The starting design is an 81-residue minibinder that meets its target, a DUF1843 domain-containing protein from Rhodobacterales, with a three-stranded sheet.

Target: MALRLCLERIAPVRKDAPVQFALPEMSSAEDAAKAAASVLAAVSDGELTPSEGAHVMSLIETYRRTLELSELEARVIALEQGHAA

Starting design: SPPEARLLAAEPIERDGERRATALVLDPDGDRQVGQIEFVTARSARAAVESIPGLSPAERRRMLRIFRRLLAGEPVDLAAQ

The predicted pose of the binder on its target:
Amino acid sequence: MALRLCLERIAPVRKDAPVQFALPEMSSAEDAAKAAASVLAAVSDGELTPSEGAHVMSLIETYRRTLELSELEARVIALEQGHAA
Amino acid sequence: SPPEARLLAAEPIERDGERRATALVLDPDGDRQVGQIEFVTARSARAAVESIPGLSPAERRRMLRIFRRLLAGEPVDLAAQ
Repeated sequence: MALRLCLERIAPVRKDAPVQFALPEMSSAEDAAKAAASVLAAVSDGELTPSEGAHVMSLIETYRRTLELSELEARVIALEQGHAA
Repeated sequence: SPPEARLLAAEPIERDGERRATALVLDPDGDRQVGQIEFVTARSARAAVESIPGLSPAERRRMLRIFRRLLAGEPVDLAAQ
């Protein structure tokens, strides 16, 4: 049986399937910025569509800002507490 | 203890006239981390949450609550959920 004759029905409209990719450790705002660069590379290589890449970039940037604010708050708290001892 | 999957970010989007949610999920897998982005409709929200391996029951409930609010057009602050 020739594989070319075993056609599967292809969905006429793309499905909203999860997009998976290797994710570097994102423990800091700088790490999140590096993750954003890897997403751009994946779009350039065709591993992500431009639309998928745009959504991932927006989500990573949102997370980066959250980490940045948490890091600043932690530094302020540590300065206020560490000098009292 | 093994690393757990968790929701890192979520945002509303509109596509083809339909409100959806998109979310970034960290899914630690073996010796490395795997990120995934989910595209969620009201019809698919429970199935999407149930399909993500490694979420605790509490995190699954939180994620479903977040998706439902985003899909309803409500503002969501993930830190407050």

The binder's third strand pairs with the target's backbone at V19, F21 and L23. Side chains from the sheet also reach a target helix carrying H55, V56, S58, L59 and Y63. All the structures and outcomes here are model predictions, untested by experiment.

Every substitution is in the binder, and each mutant is compared with its parent, the best design up to that point.

## Mutant 1

Binder E11 hydrogen-bonds to target S58 and rests against L59, binder L24 touches target F21 and L59, and binder R15 only grazes the target. True or false: E11K, R15M and L24A together change binding very little.

Result: False; predicted binding deteriorates sharply, and no reliable pose emerges. Reversing a charge or shortening a hydrophobic side chain could each be responsible.

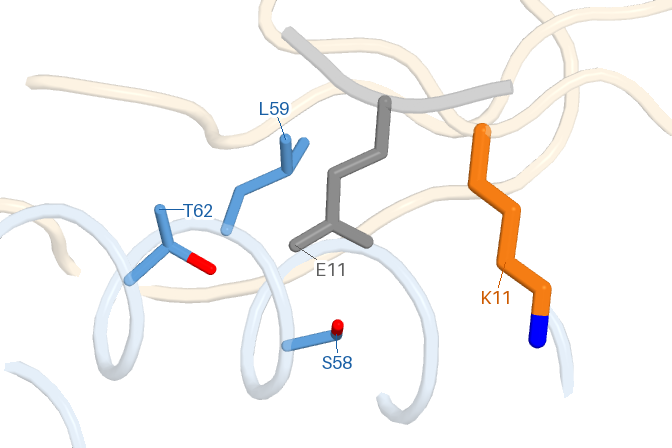
E11K overlaid on the parent's pose near target S58, L59 and T62, with old side chains gray, new ones orange and target residues blue. Each close-up shows one of several predicted models, with close polar atoms joined by dashes; only those that persist from model to model count as bonds in the text.

## Mutant 2

Binder R20 forms a salt bridge with target D16, binder L24 meets target F21 and L59, and binder I37 lies against target V19 and V56. Does combining R20K, L24K and I37V help or hurt?

Result: It hurts badly in the prediction, leaving the binder's position uncertain. A lysine among greasy neighbors is a suspect, though it is not tested alone.

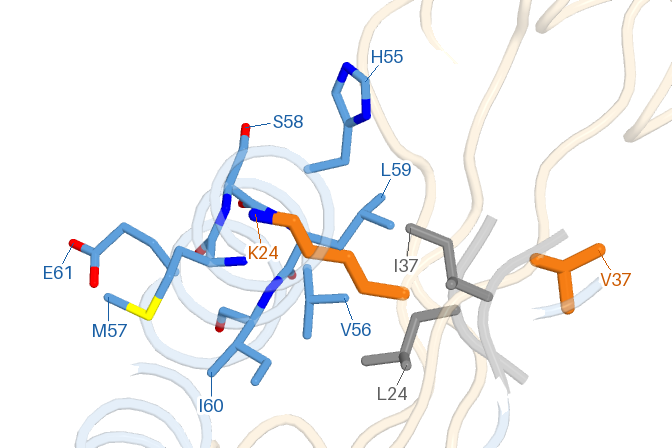
I37V and L24K overlaid on the parent's pose, beside target H55 through E61.

## Mutant 3

Binder Q36 lies against target Q20 and hydrogen-bonds to it. Should we worry that Q36R might wreck binding?

Result: Yes, binding is predicted to worsen greatly. With no dependable structure, the cause is unclear, and the result speaks only for arginine in this particular parent.

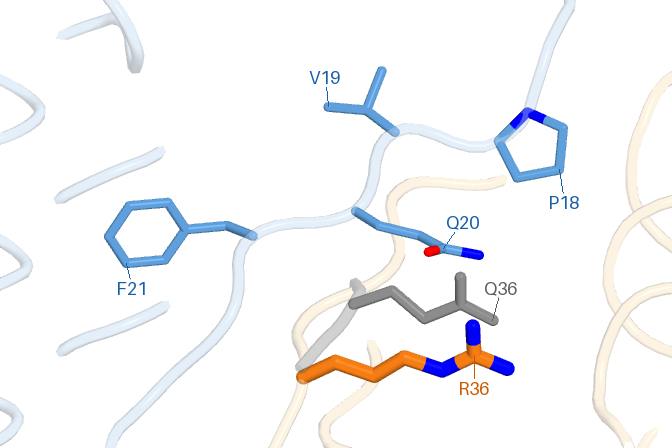
Q36R beside target P18, V19, Q20 and F21.

## Mutant 4

Binder T22 skims target H55 and L59, while binder L24 and I37 cover the target's hydrophobic patch at V19, F21, V56 and L59. What consequence do T22V, L24I and I37V have?

Result: Predicted binding becomes much weaker, with no settled arrangement. All three new side chains are hydrophobic, so shape may matter here as well as greasiness.

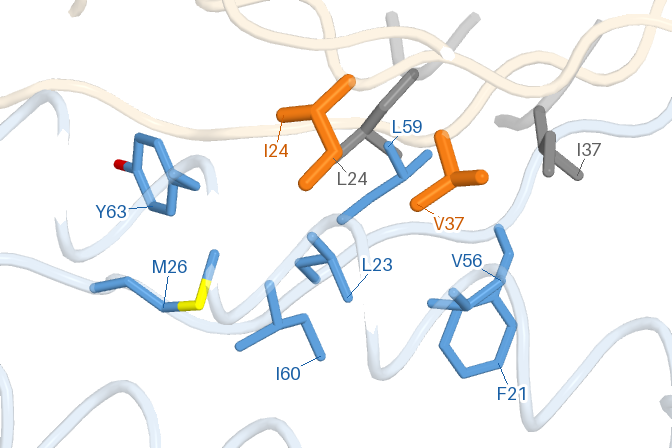
I37V and L24I near target F21, L23, V56, L59 and I60.

## Mutant 5

Binder A9 and L24 both touch target L59, and binder R15 is peripheral. How does a mutant with A9L, R15Q and L24K fare against the parent?

Result: It is predicted to fare far worse and cannot be placed reliably. Extra bulk at position 9 or a buried charge at 24 might explain it.

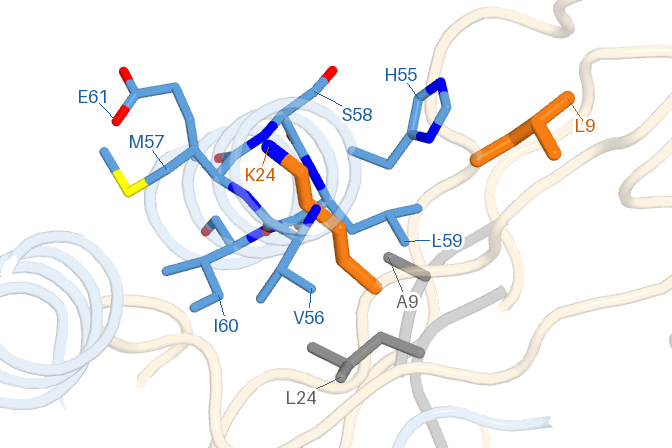
L24K and A9L overlaid on the parent's pose, along target H55 through E61.

## Mutant 6

Binder Q33 pairs its backbone with target L23 and leans on E25, binder E38 rests on target P18, and binder T22 makes little contact. True or false: T22V, Q33R and E38M change binding very little.

Result: False; computed binding deteriorates. Arginine might seem a natural partner for target E25, but no trustworthy pose shows such a pairing.

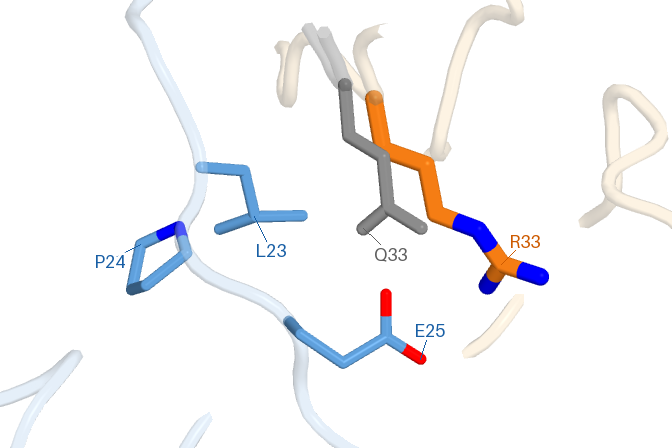
Q33R overlaid on the parent's pose, near target L23, P24 and E25.

## Mutant 7

Binder G35 makes a backbone hydrogen bond with target F21, while binder Q36 and E38 touch target Q20 and P18 respectively. Does the set G35A, Q36R and E38M help or hurt?

Result: It is predicted to hurt. The pose is again unresolved, and the loss cannot be assigned to one substitution.

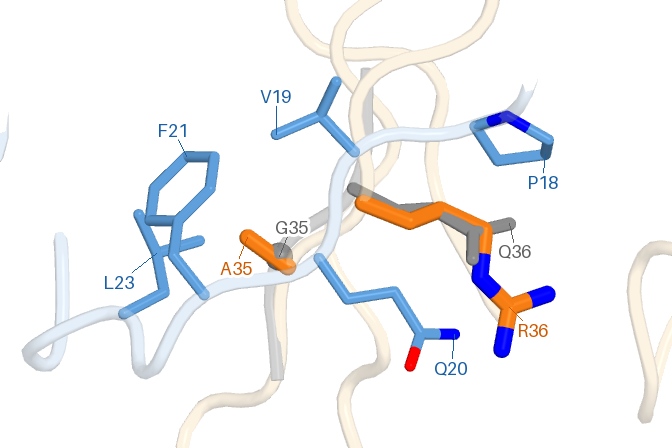
G35A and Q36R overlaid on the parent's pose, near target P18 through F21 and L23.

## Mutant 8

Binder L8 sits against target Y63, binder A10 brushes target L59, and binder E38 meets target P18. Is there reason to fear L8F, A10Q and E38D?

Result: Yes, binding is expected to worsen considerably. Two side chains grow and one shrinks, but without a credible pose there are no contacts to explain the loss.

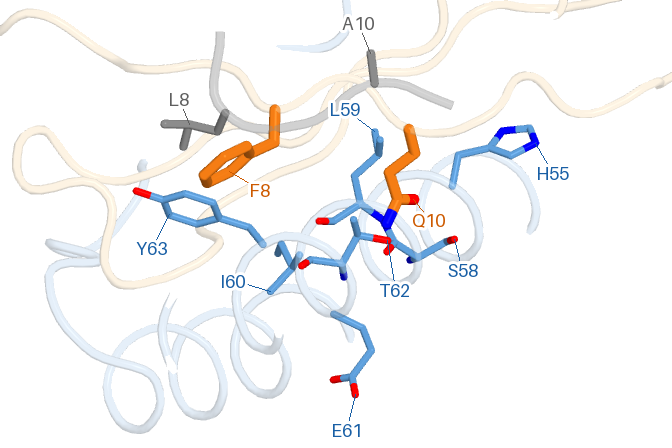
L8F and A10Q overlaid on the parent's pose, near target H55, L59, T62 and Y63.

## Mutant 9

Binder E38 rests on the ring of target P18. What does E38M alone do to binding?

Result: Predicted binding becomes much weaker, and the docking is uncertain. Methionine is a reasonable neighbor for proline, so local chemistry offers no obvious explanation.

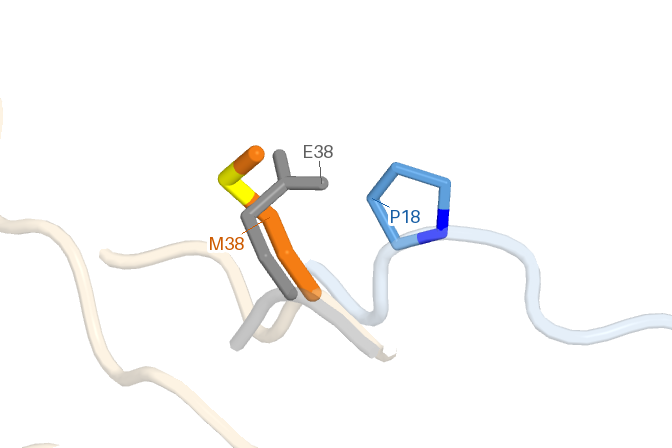
E38M overlaid on the parent's pose, next to target P18.

## Mutant 10

Binder L26 just reaches target L23, binder Q33 touches target L23 and E25, and binder Q36 hydrogen-bonds to target Q20. How does the combination of L26F, Q33S and Q36R fare?

Result: It fares better in the prediction and becomes the parent. Binder F26 now lies against target E25, and S33 keeps the backbone bond to target L23. Binder R36 touches target Q20 without a hydrogen bond, and I37 loses its packing against target V19.

Since Q36R alone was harmful, the gain probably depends on one or both of its companions. The larger ring at position 26 may help cover the edge of the site.

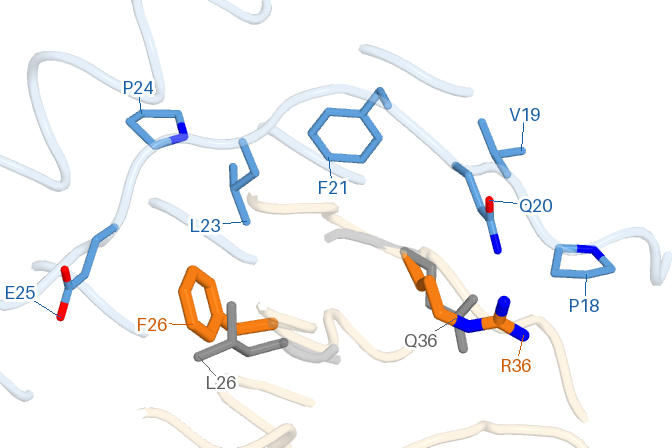
Q36R and L26F beside target P18 through F21 and L23 through E25.

## Mutant 11

In the new parent, binder A9 touches target L59 and T62, I13 touches target H55, and G35 pairs with target F21. True or false: A9Q, I13Y and G35N leave binding about the same.

Result: False; predicted binding drops steeply, with no convincing placement. Every substitution adds bulk, so crowding is plausible.

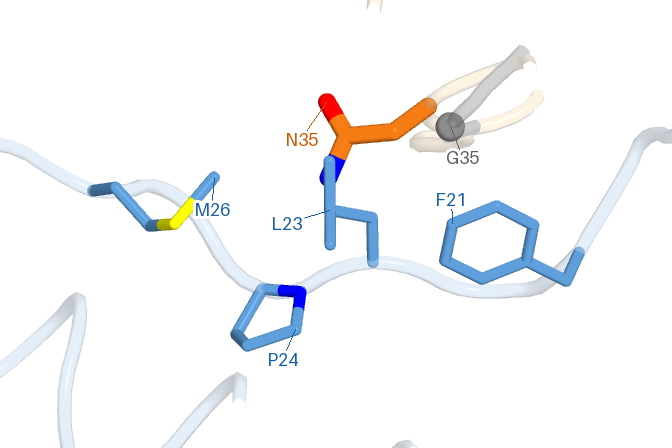
G35N overlaid on the parent's pose, near target F21, L23, P24 and M26.

## Mutant 12

Binder E11 hydrogen-bonds to target S58 and T62, R20 pairs with target D16, and L24 contacts target L59 and I60. Do E11S, R20M and L24Q help or hurt?

Result: They are predicted to hurt a great deal, and the pose is left in doubt. Serine has less reach, methionine cannot form a salt bridge, and glutamine brings polarity to a hydrophobic patch; any of these could contribute.

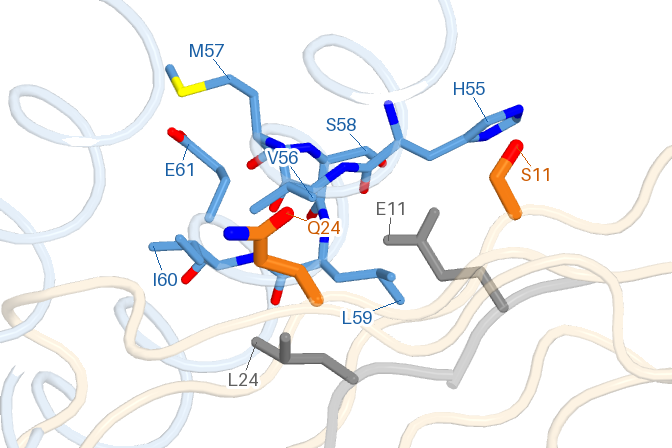
L24Q and E11S overlaid on the parent's pose, beside target H55 through E61.

## Mutant 13

Binder F26 touches target E25, S33 pairs with target L23, and E38 sits on target P18. Should F26I, S33R and E38M worry us?

Result: Yes, binding is predicted to worsen, and the binder docks differently. Binder I26 now meets target Y63, R33 hydrogen-bonds to target M26 and S27, and M38 lands on target Q20. The strands appear to have slipped into a less favorable alignment.

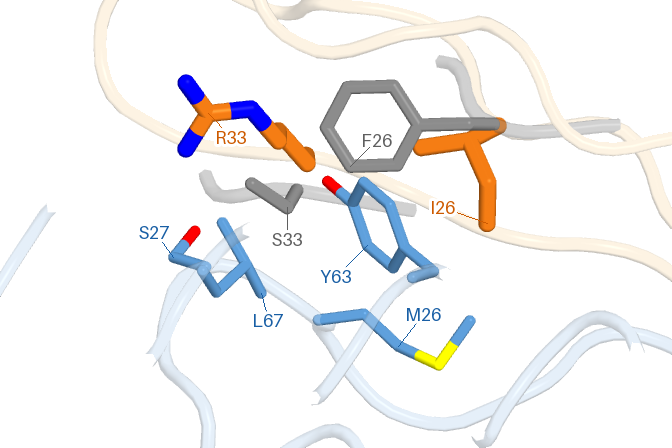
S33R and F26I near target M26, S27, Y63 and L67, with the parent laid onto the mutant's pose.

## Mutant 14

Binder E38 still rests on target P18 in the parent. What consequence does E38M alone have in this background?

Result: Predicted binding becomes stronger, and the substitution is kept. Binder M38 stays on target P18. Elsewhere, binder R36 gains a hydrogen bond to target Q20, I37 regains its packing on target V19, and F39 reaches target E52, although E11 packs less against target S58.

The same substitution was very harmful in the starting design. Methionine may help only once the substitutions of mutant 10 have settled the neighboring strand pairing.

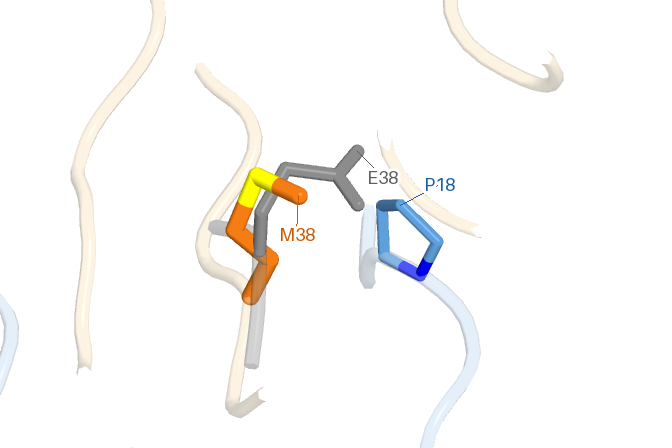
E38M next to target P18.

## Mutant 15

Binder I13 touches target H55, S33 hydrogen-bonds to the backbone of target L23, and F39 lies against target E52 and H55. How does a mutant with I13V, S33D and F39Y compare?

Result: It is predicted to fare better and takes over as parent. Binder Y39 keeps the ring's contacts and adds a hydrogen bond to target H55, while L24 gains contact with target V56. Binder V13 has no consistent partner, and D33 pairs with the backbone of target L23 despite the like charge of nearby E25. The tyrosine hydroxyl is an appealing explanation, but it is not isolated.

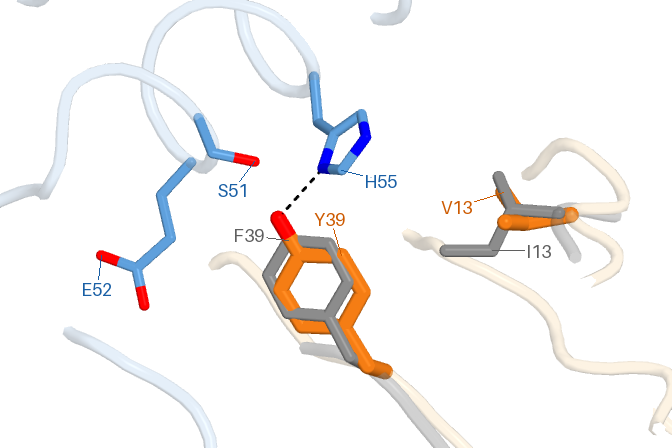
F39Y and I13V near target S51, E52 and H55.

## Mutant 16

Binder G35 lies within the paired strand, hydrogen-bonded to the backbone of target F21. True or false: G35A changes binding very little.

Result: False; modelled binding deteriorates severely. Binder A35 touches target L23, but binder L24 loses contact with target L23 and V56, and R36 loses its hydrogen bond to target Q20. Even a methyl group seems to crowd this spot, which fits the losses in the earlier mutants containing G35A or G35N.

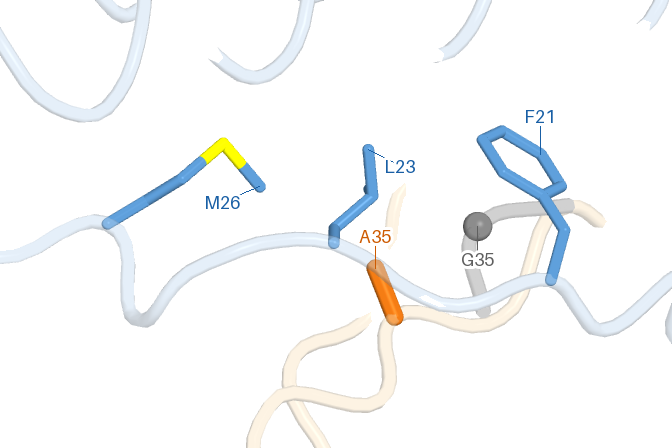
G35A near target F21, L23 and M26.

## Mutant 17

Binder L8 touches target Y63, A23 grazes target L59, and Y39 contacts target E52 and hydrogen-bonds to H55. Do L8K, A23L and Y39M help or hurt?

Result: They hurt heavily in the prediction, which yields no firm pose. Losing the aromatic ring may matter, as may the added charge or bulk.

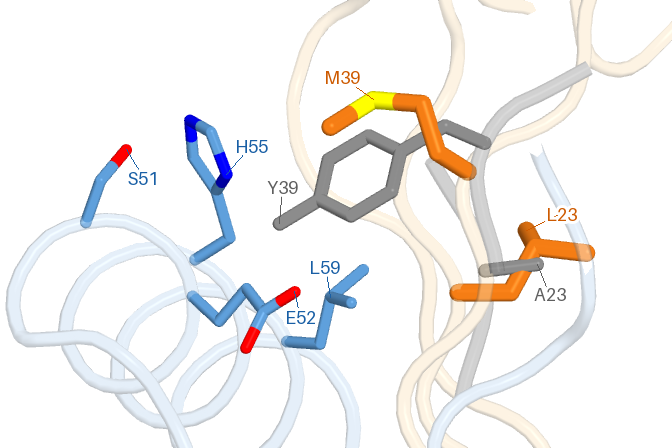
Y39M and A23L overlaid on the parent's pose, near target S51, E52, H55 and L59.

## Mutant 18

Binder Y39 offers a ring to target E52 and H55, plus a hydrogen bond to the histidine. Might Y39L alone wreck binding?

Result: Yes, predicted binding is far worse, and the binder has no clear resting place. Phenylalanine also served here without a hydroxyl, so the flat aromatic ring is probably what leucine fails to replace.

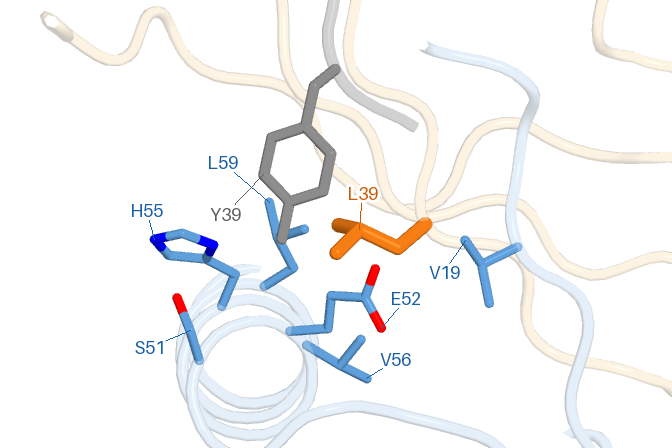
Y39L overlaid on the parent's pose, near target V19, E52, H55 and V56.

## Mutant 19

Binder E11 hydrogen-bonds to target S58 and T62, V34 touches target Q20, and I37 pairs with target V19 while packing against V19, F21 and V56. What follows from E11D, V34M and I37L?

Result: Predicted binding becomes much weaker, and the pose shifts. Binder D11 loses the hydrogen bonds, M34 only skims target A22 and L23, and L37 moves to target M26. Binder L24 also leaves target F21 and L23. Aspartate's shorter reach or leucine's different branching could have unsettled the fit.

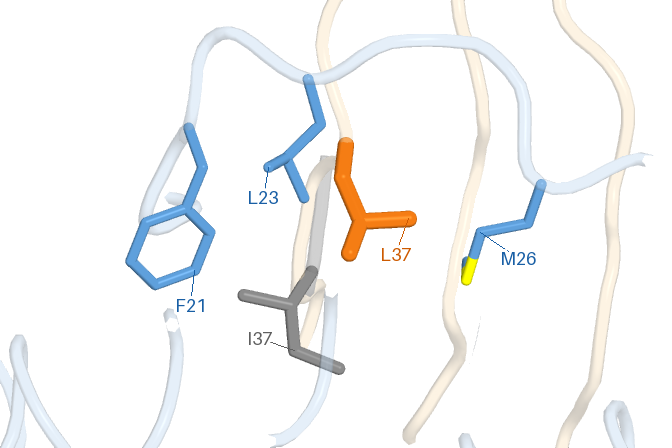
I37L near target F21, L23 and M26, with the parent laid onto the mutant's pose.

## What the target wants

The best design is mutant 15, which carries I13V, L26F, Q33D, Q36R, E38M and F39Y relative to the start. Its predicted binding is far better, and its interface is modelled with confidence.

Final design: SPPEARLLAAEPVERDGERRATALVFDPDGDRDVGRIMYVTARSARAAVESIPGLSPAERRRMLRIFRRLLAGEPVDLAAQ

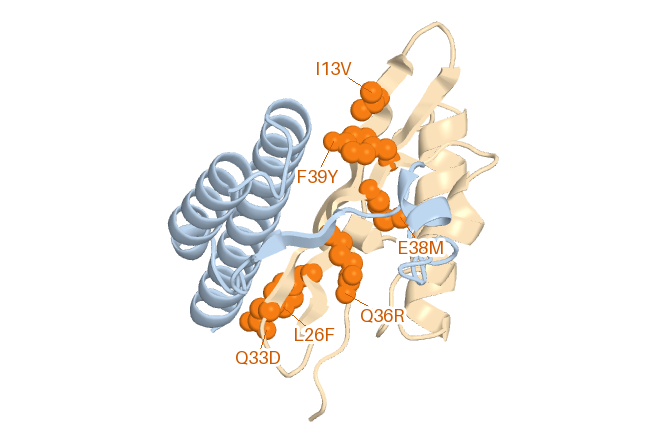
The final complex, with the target pale blue, the binder pale orange and side chains that differ from the start as orange spheres.

The predictions favor a binder strand whose positions 33, 35 and 37 pair with the backbone of target L23, F21 and V19, with glycine at 35. They also favor an aromatic ring at binder position 39, against target E52 and H55. Single substitutions support both of these side-chain preferences.

Binder L24 and I37 cover the hydrophobic patch around target F21 and V56. Along the target helix, binder L8 meets Y63, the small A9 fits against L59 and T62, and E11 reaches the hydroxyls of S58 and T62. Every mutant altering these binder positions scored worse, though always with several substitutions at once. At the margins, the best design places F26 on target L23 and E25, R36 on target Q20 and M38 on target P18.

The predictions argue against any side chain at binder position 35 or an aliphatic one at 39, and more tentatively against polar residues at 24 or shorter ones at 11. They also caution against judging a substitution out of context: Q36R and E38M each harm the starting design, yet both belong to the best one.